Student: The target is a SpoIIAA-like protein: MHEPDLASEEQWPLVHLDVSDLAPAEGARVVADVLTEASGRHEAFAAVVQMPSTTERPRGIGGVSERIRMLKQLRPRLKETCRGLAFVVSAETQATNAKAIRAGAKMWGCPTFATDDVAAATAWAQAQLAGASAEGDA

The starting antibody Fv is: VH: QVQLVQSGAEVKKPGASVKVSCKAFGYTSFGSRMHWVRQAPGQGLEWVGWIFSPAGKPRYAQKFQGRVTMTRDTSISTAYMELSRLRSDDTAVYYCARQANTPIPYLSSWGQGTMVTVSS VL: DIQMTQSPSSVSASVGDRVTIACQASQYISNYLNWYQQRPGKAPQLLIYAASNLASGVPSRFSGSGSGTDFTLTINSLQPEDFATYYCQQGYNRPSTFGGGTKLEIK

Folding the sequences together gives this model.
Amino acid sequence: MHEPDLASEEQWPLVHLDVSDLAPAEGARVVADVLTEASGRHEAFAAVVQMPSTTERPRGIGGVSERIRMLKQLRPRLKETCRGLAFVVSAETQATNAKAIRAGAKMWGCPTFATDDVAAATAWAQAQLAGASAEGDA
Amino acid sequence: QVQLVQSGAEVKKPGASVKVSCKAFGYTSFGSRMHWVRQAPGQGLEWVGWIFSPAGKPRYAQKFQGRVTMTRDTSISTAYMELSRLRSDDTAVYYCARQANTPIPYLSSWGQGTMVTVSS
Amino acid sequence: DIQMTQSPSSVSASVGDRVTIACQASQYISNYLNWYQQRPGKAPQLLIYAASNLASGVPSRFSGSGSGTDFTLTINSLQPEDFATYYCQQGYNRPSTFGGGTKLEIK
Repeated sequence: MHEPDLASEEQWPLVHLDVSDLAPAEGARVVADVLTEASGRHEAFAAVVQMPSTTERPRGIGGVSERIRMLKQLRPRLKETCRGLAFVVSAETQATNAKAIRAGAKMWGCPTFATDDVAAATAWAQAQLAGASAEGDA
Repeated sequence: QVQLVQSGAEVKKPGASVKVSCKAFGYTSFGSRMHWVRQAPGQGLEWVGWIFSPAGKPRYAQKFQGRVTMTRDTSISTAYMELSRLRSDDTAVYYCARQANTPIPYLSSWGQGTMVTVSS
Repeated sequence: DIQMTQSPSSVSASVGDRVTIACQASQYISNYLNWYQQRPGKAPQLLIYAASNLASGVPSRFSGSGSGTDFTLTINSLQPEDFATYYCQQGYNRPSTFGGGTKLEIK
């Protein structure tokens, strides 16, 4: 028996996730879990993720290996269903993580965008969804 | 629409503990915060804390540190707040309220409230 | 903690009046200010979010304004069902804090 859905204000197929208050390792794990769940619907979607303001990446014995395993599992799912993944990150965090940001589309398997402006991130993600629909018209 | 349904009223003696549940009905959100807010009789709203689902440590107002525990069971879409070492000034209606999954946070849905009465 | 100060603490007004309720934050909160309406015996309900955006189903006689530290809630053409207590709340930092409330009594 299905449990009722939690989010009447949710704007599917636009997914918004705010992990800005979490530690970076926790934030990354939650992002992966949410994107896995969203991709499990097997419908096109786009996401806006508000990230922690820290410049430090997670460290530890399991941290790097776990992220690699997560990306291996997640990337093919996102390639199939995610039209755009926008990250809201401070200018400082963007500067510190410039290499990862430049590699974003390759790393995640879908178009990516990084900005410090949540409105810009939202508009970009919406355009990715509309672009997929408009692609059939072009 | 998300509906939040809370457990029923509780009457407790000083020194006891109470655990209030809040079950969510509606579309399952991707990563959300459940807030707990209380209101003593004739008084205003007082923030107790929040818990993020599915992960992360809860965050409590300093006034409640050491006496409150917030937990979750995502398999049944339920959040819990437990308050220990109850005193008479803990008598209040305790609300759960769901933070909207939107860029600027607000409390979009509120439970009906759970009256907790602490008396000898 | 960010202190939220509401004024007045109570107001009596007649149907059809225009009522303004103020909320002041002790420090900058951008537009991270929300308003809730609580009718007697009921849970609070969202009225306005992000200073000026009406929640779904809220009549247009309600409006909000302000940014930074000073915010207002305005009710134009007061109706009998507007008898309630109104709370502001900042969502800028933690702990999230509420104003003390403004009780609106209809004459």

Tutor: Every structure and change in binding here is a computed prediction, not a measurement.

Student: Numbering each chain sequentially, the first round changes heavy-chain tryptophan 50 to arginine and asparagine 101 to tyrosine. Trp50 rests against target Asp21, and Asn101 hydrogen-bonds to the target's His16 backbone. Is the pair predicted to strengthen or weaken binding?

Tutor: To weaken it greatly, so the starting design stays. The variant has no reliable pose, and neither substitution can be blamed individually.

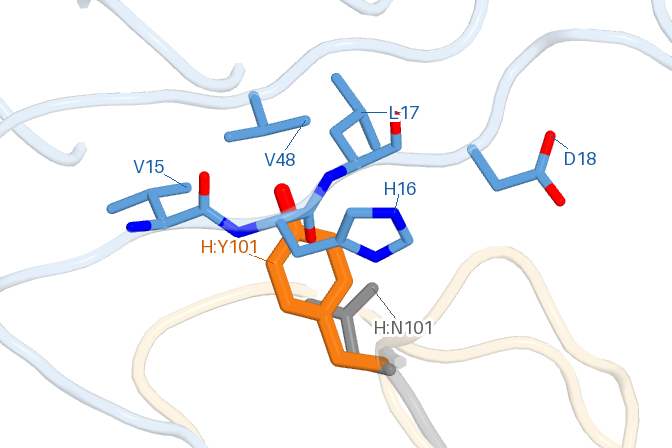
Heavy-chain asparagine 101 to tyrosine, overlaid on the earlier pose, with the old side chain gray, the new orange, and target residues including His16 and Asp18 blue. Throughout, dashed lines are the polar contacts of just the one model drawn; the description keeps to bonds found in a majority of the models.

Student: Does heavy-chain asparagine 101 to glutamine, at that same His16 contact, improve predicted binding, or is it a liability?

Tutor: It improves it and is carried forward. Gln101 keeps the hydrogen bond, and the heavy-chain Thr102 backbone gains one to target His16. The longer amide may let the loop settle more comfortably.

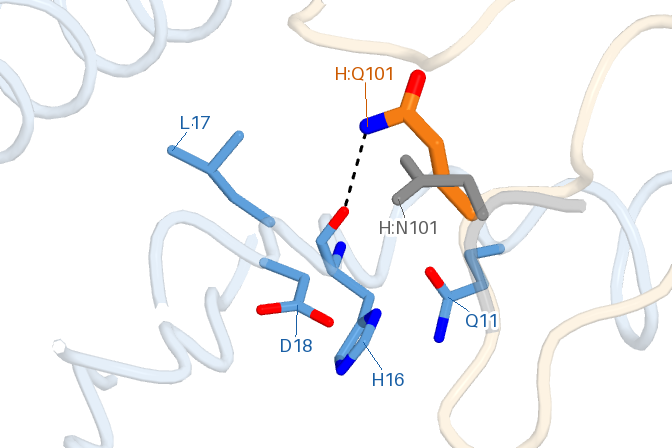
Heavy-chain asparagine 101 to glutamine, with target Gln11, His16, Leu17 and Asp18.

Student: Next come heavy-chain proline 54 to alanine and lysine 57 to valine, in CDR-H2. Pro54 touches target Val30, while Lys57 has no steady partner. Should I expect binding to change?

Tutor: Yes, for the better in the prediction, and both are kept. Ala54 only grazes the target, but Val57 meets target Leu22 and Val30. Heavy-chain Ala55 also reaches Val30, and heavy-chain Arg59 trades target Asp21 for a salt bridge with Glu26, although Thr102's new bond disappears. Better nonpolar packing may explain the gain, but neither substitution is tested alone.

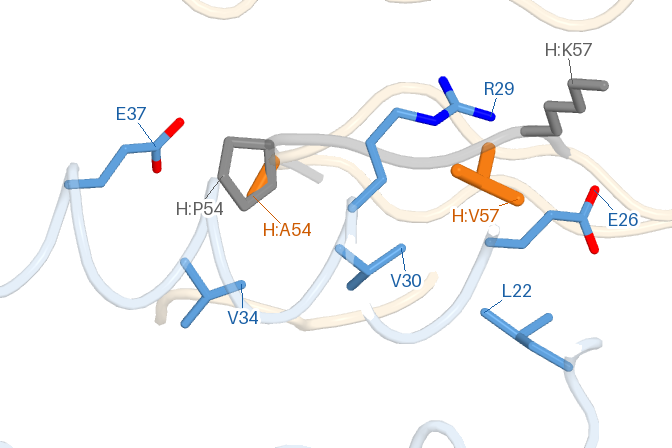
Heavy-chain proline 54 to alanine and lysine 57 to valine, with the old binder overlaid on the new pose near target Leu22, Glu26 and Val30.

Student: Heavy-chain Gln101 now contacts target Glu9, Glu10 and His16. Is glutamine 101 to leucine predicted to be better, worse or the same as the best design so far?

Tutor: Far worse. Leucine only brushes target Glu9, Gln11 and His16, and this position's hydrogen bonds vanish, suggesting that it needs a polar amide.

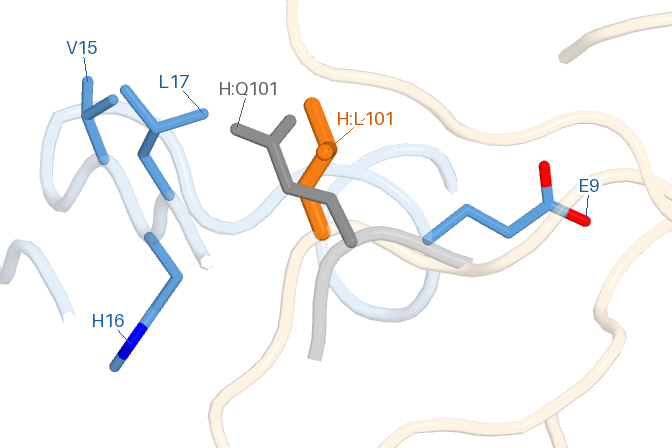
Heavy-chain glutamine 101 to leucine, with target Glu9, Val15, His16 and Leu17.

Student: Light-chain Arg94, in CDR-L3, forms salt bridges with target Asp18 and Asp21. Is arginine 94 to lysine predicted to strengthen or weaken binding?

Tutor: Neither; it stays about the same, and arginine remains. Lysine touches Asp21 without either salt bridge, so those bridges may contribute little.

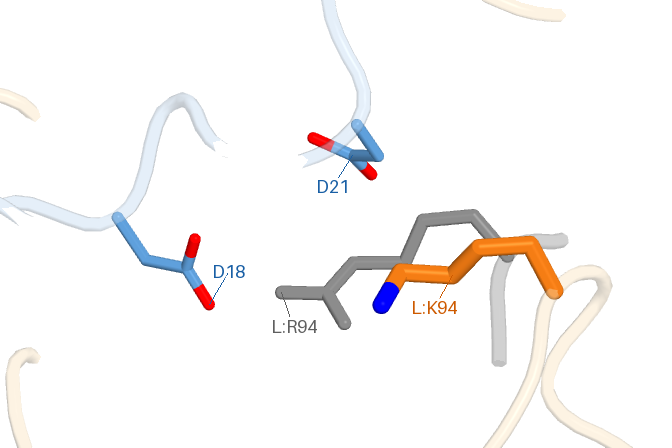
Light-chain arginine 94 to lysine, with target Asp18 and Asp21.

Student: Does light-chain arginine 94 to glutamine, removing the charge facing those aspartates, help or hurt?

Tutor: It is predicted to be neutral and isn't adopted. Glutamine hydrogen-bonds to target Asp21, so a positive charge seems optional here.

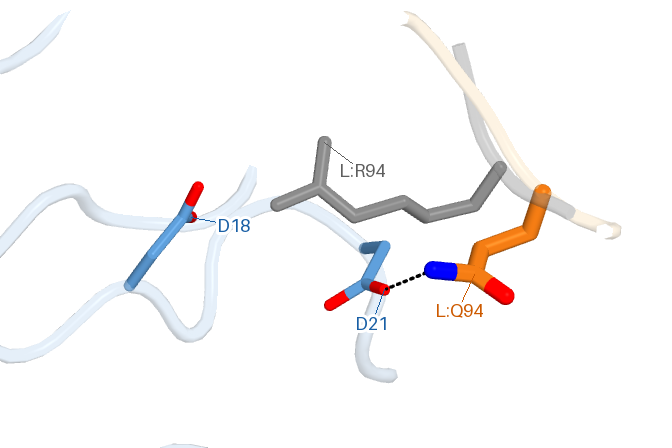
Light-chain arginine 94 to glutamine, with target Asp18 and Asp21.

Student: Heavy-chain Arg98, in CDR-H3, makes a salt bridge with target Glu9. Should I expect arginine 98 to lysine to leave binding intact or change it?

Tutor: Expect it intact, with arginine staying in place. Lysine preserves the bridge, so either positive side chain apparently serves.

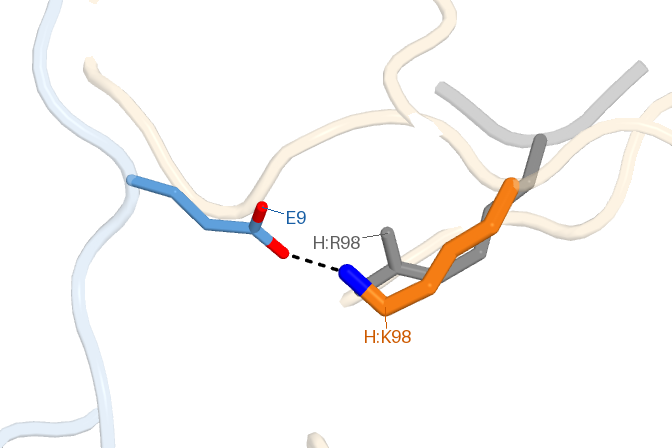
Heavy-chain arginine 98 to lysine, with target Glu9.

Student: Heavy-chain Trp50, in CDR-H2, now only skims target Asp21 and Leu22. Is tryptophan 50 to lysine better, worse or the same for predicted binding?

Tutor: Far worse, even though lysine gains a salt bridge with Asp21. Heavy-chain Gln101 and Thr102 lose contacts along target Ser8 to Glu10. Perhaps the large ring supports the neighboring binder loops in a way a charge pair cannot replace.

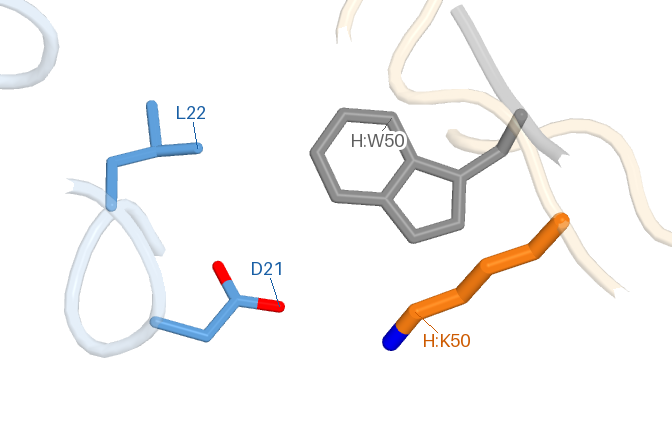
Heavy-chain tryptophan 50 to lysine, with target Asp21 and Leu22.

Student: In CDR-H1, heavy-chain Arg33 hydrogen-bonds to the target's Asp18 backbone and forms a salt bridge with Asp21. Is arginine 33 to phenylalanine predicted to strengthen or weaken binding?

Tutor: To weaken it sharply. No dependable pose emerges, but phenylalanine's ring can supply neither interaction, which is a likely cause.

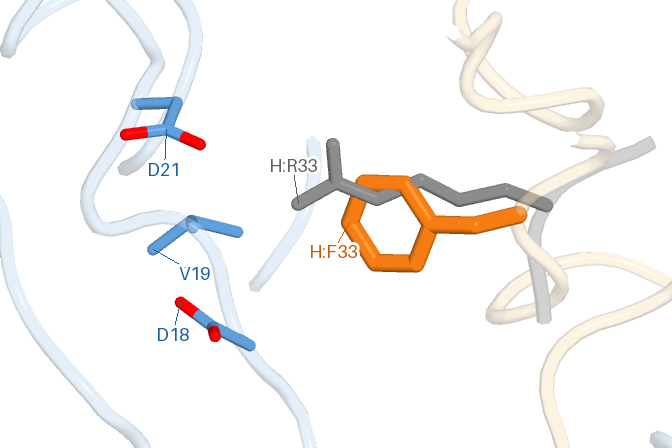
Heavy-chain arginine 33 to phenylalanine, with target Asp18, Val19 and Asp21.

Student: Heavy-chain Ala55 lies against Val30 and Asp33 on a target helix. Does alanine 55 to tyrosine improve binding, or is it a liability?

Tutor: It is a large predicted liability. The ring may be too bulky so close to the helix, though there is no trustworthy pose to confirm that.

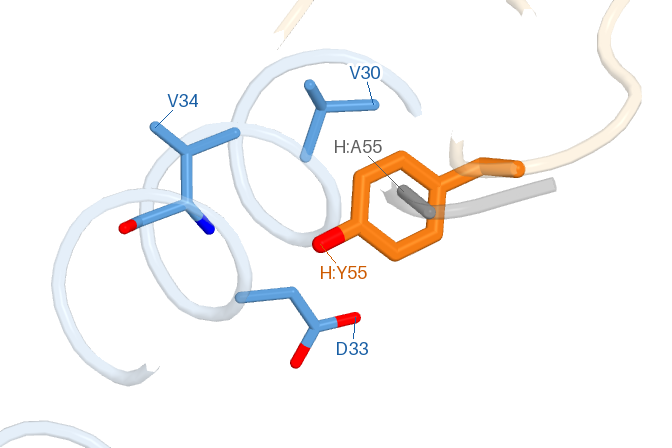
Heavy-chain alanine 55 to tyrosine, with target Val30, Asp33 and Val34.

Student: Heavy-chain Gly31, in CDR-H1, hardly reaches target Leu17 and Val34. Should I expect glycine 31 to phenylalanine to change binding?

Tutor: Yes, predicted binding improves, making this the best design so far. Phe31 nestles against target Trp12, Val15, Val34, Glu37, Ala38 and Arg41, the patch heavy-chain Phe30 occupies in the starting design. Phe30 now lies against target Asp33 and Glu37. The adjacent rings probably bury more surface, one in a largely nonpolar hollow and the other along the helix.

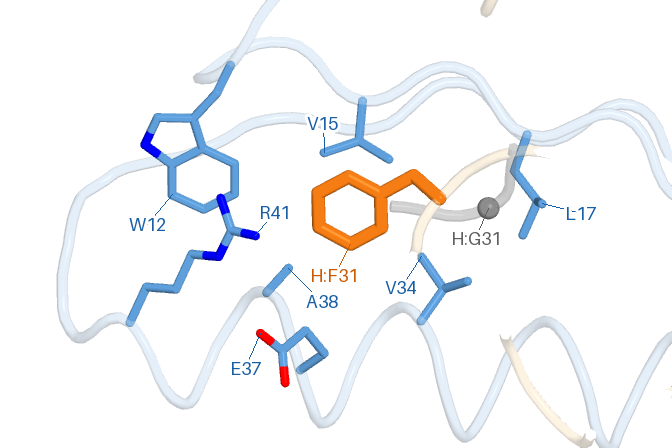
Heavy-chain glycine 31 to phenylalanine, with target residues including Trp12, Val15, Val34 and Ala38.

Student: Nearby, heavy-chain Thr28 has no lasting target contact. How does threonine 28 to asparagine compare with the best design so far?

Tutor: Predicted binding is worse. Asn28 makes only glancing contact with target Glu10, Glu37 and Arg41. The pose shifts and heavy-chain Gln101 loses its hold on target Glu9 and Glu10, which may account for the cost.

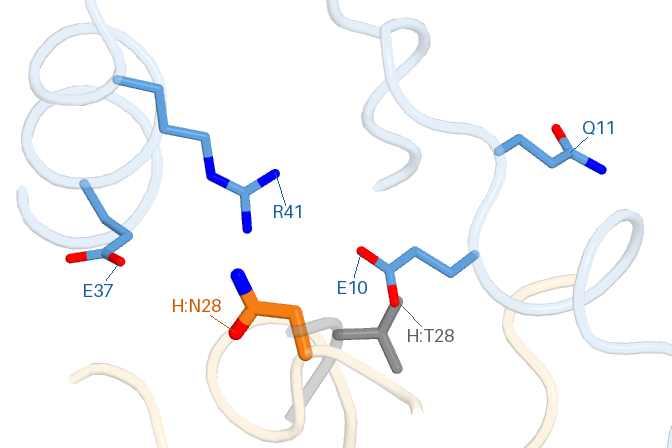
Heavy-chain threonine 28 to asparagine, with target Glu10, Gln11, Glu37 and Arg41.

Student: Is heavy-chain phenylalanine 30 to valine, replacing the ring against target Asp33 and Glu37, predicted to strengthen or weaken binding?

Tutor: To weaken it greatly. Valine retains only Glu37, and heavy-chain Gln101 again loses its Glu9 and Glu10 contacts. The ring's breadth may help seat the whole binder.

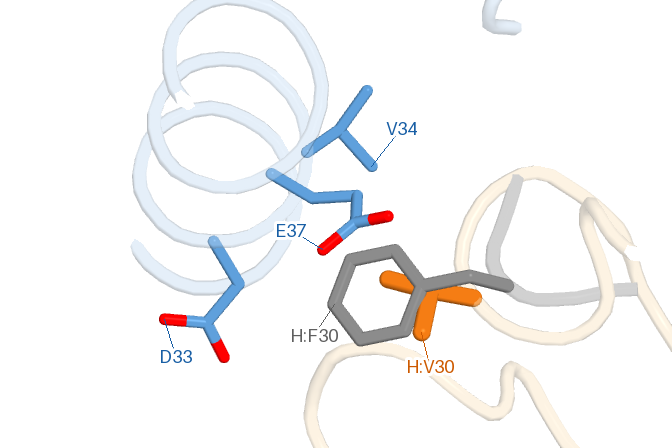
Heavy-chain phenylalanine 30 to valine, with target Asp33, Val34 and Glu37.

Student: This round pairs heavy-chain threonine 28 to asparagine with light-chain arginine 94 to serine. Thr28 has no steady partner, and Arg94 by now only grazes target Asp21. Is the pair an improvement or a liability?

Tutor: A predicted liability. Asn28 hydrogen-bonds to target Glu37 and Ser94 grazes Asp21, but the same Gln101 contacts disappear. Asn28 is unfavorable alone, so it plausibly explains this result too.

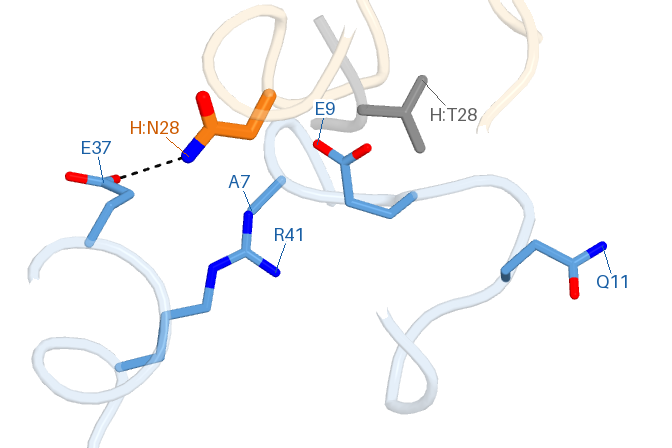
Heavy-chain threonine 28 to asparagine, with target residues including Glu9, Glu37 and Arg41.

Student: Heavy-chain Phe52, in CDR-H2, sits among target Leu17, Val19, Leu22 and Val30. Should I expect phenylalanine 52 to tryptophan to leave binding intact or change it?

Tutor: Expect a large change for the worse. Tryptophan keeps those partners and adds target Asp18, but the pose moves. Heavy-chain Phe31 loses target Val15, and heavy-chain Gln101 loses Glu9. The bigger ring probably overfills the site.

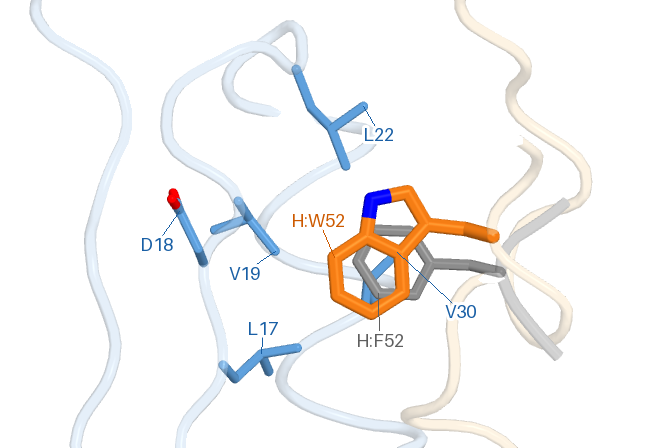
Heavy-chain phenylalanine 52 to tryptophan, with target Leu17, Asp18, Val19, Leu22 and Val30.

Student: Light-chain Tyr49, in the framework, touches target Ala7. Is tyrosine 49 to phenylalanine predicted to be better, worse or the same?

Tutor: About the same, so tyrosine stays. Phenylalanine has no steady target contact, suggesting that touching Ala7 from here matters little.

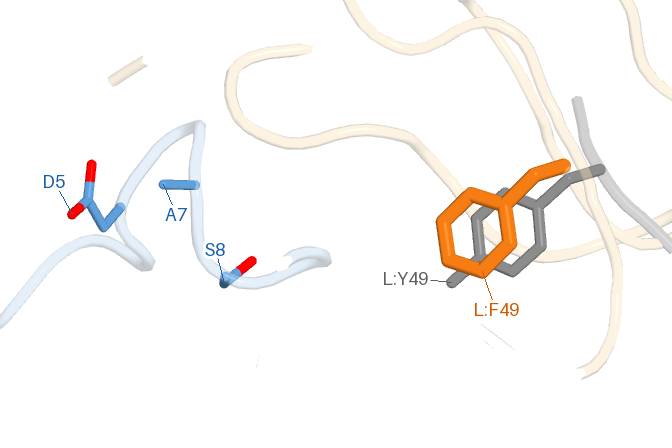
Light-chain tyrosine 49 to phenylalanine, with target Asp5, Ala7 and Ser8.

Student: Which design comes out best overall?

Tutor: The one carrying heavy-chain glycine 31 to phenylalanine, proline 54 to alanine, lysine 57 to valine and asparagine 101 to glutamine. Its interface is confidently modelled, and it is predicted to bind far better than the start.

Its sequence is: VH: QVQLVQSGAEVKKPGASVKVSCKAFGYTSFFSRMHWVRQAPGQGLEWVGWIFSAAGVPRYAQKFQGRVTMTRDTSISTAYMELSRLRSDDTAVYYCARQAQTPIPYLSSWGQGTMVTVSS VL: DIQMTQSPSSVSASVGDRVTIACQASQYISNYLNWYQQRPGKAPQLLIYAASNLASGVPSRFSGSGSGTDFTLTINSLQPEDFATYYCQQGYNRPSTFGGGTKLEIK

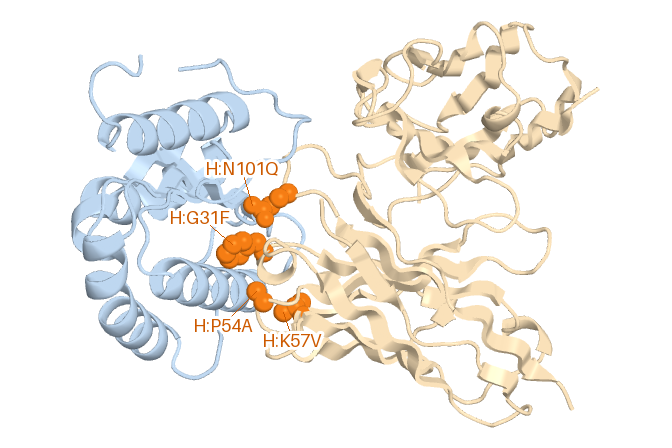
The whole final complex, with the target pale blue, the binder pale orange and side chains that differ from the start as orange spheres.

Student: What does this target want from a binder?

Tutor: The predictions favor an interface carried by the heavy chain, with well-fitted aromatic rings: Phe31 in the hollow by target Trp12 and Val34, Phe30 along the helix, and Phe52 on the nonpolar patch around target Leu22. Near target Val30, they favor compact side chains, namely heavy-chain Ala55 and the Ala54 and Val57 pair.

For polar contacts, they favor heavy-chain Arg33 facing target Asp18 and Asp21, either arginine or lysine at heavy-chain 98 facing target Glu9, and heavy-chain Gln101 lying between target Glu9 and His16. Light-chain positions 49 and 94 tolerate the single substitutions tried.

In the heavy chain, the predictions argue against enlarging Phe52 or Ala55, shrinking Phe30, putting asparagine at 28, making Arg33 or Gln101 nonpolar, or trading Trp50 for a positive charge. A new contact is a poor bargain when it comes with losing CDR-H3's hold around target Glu9.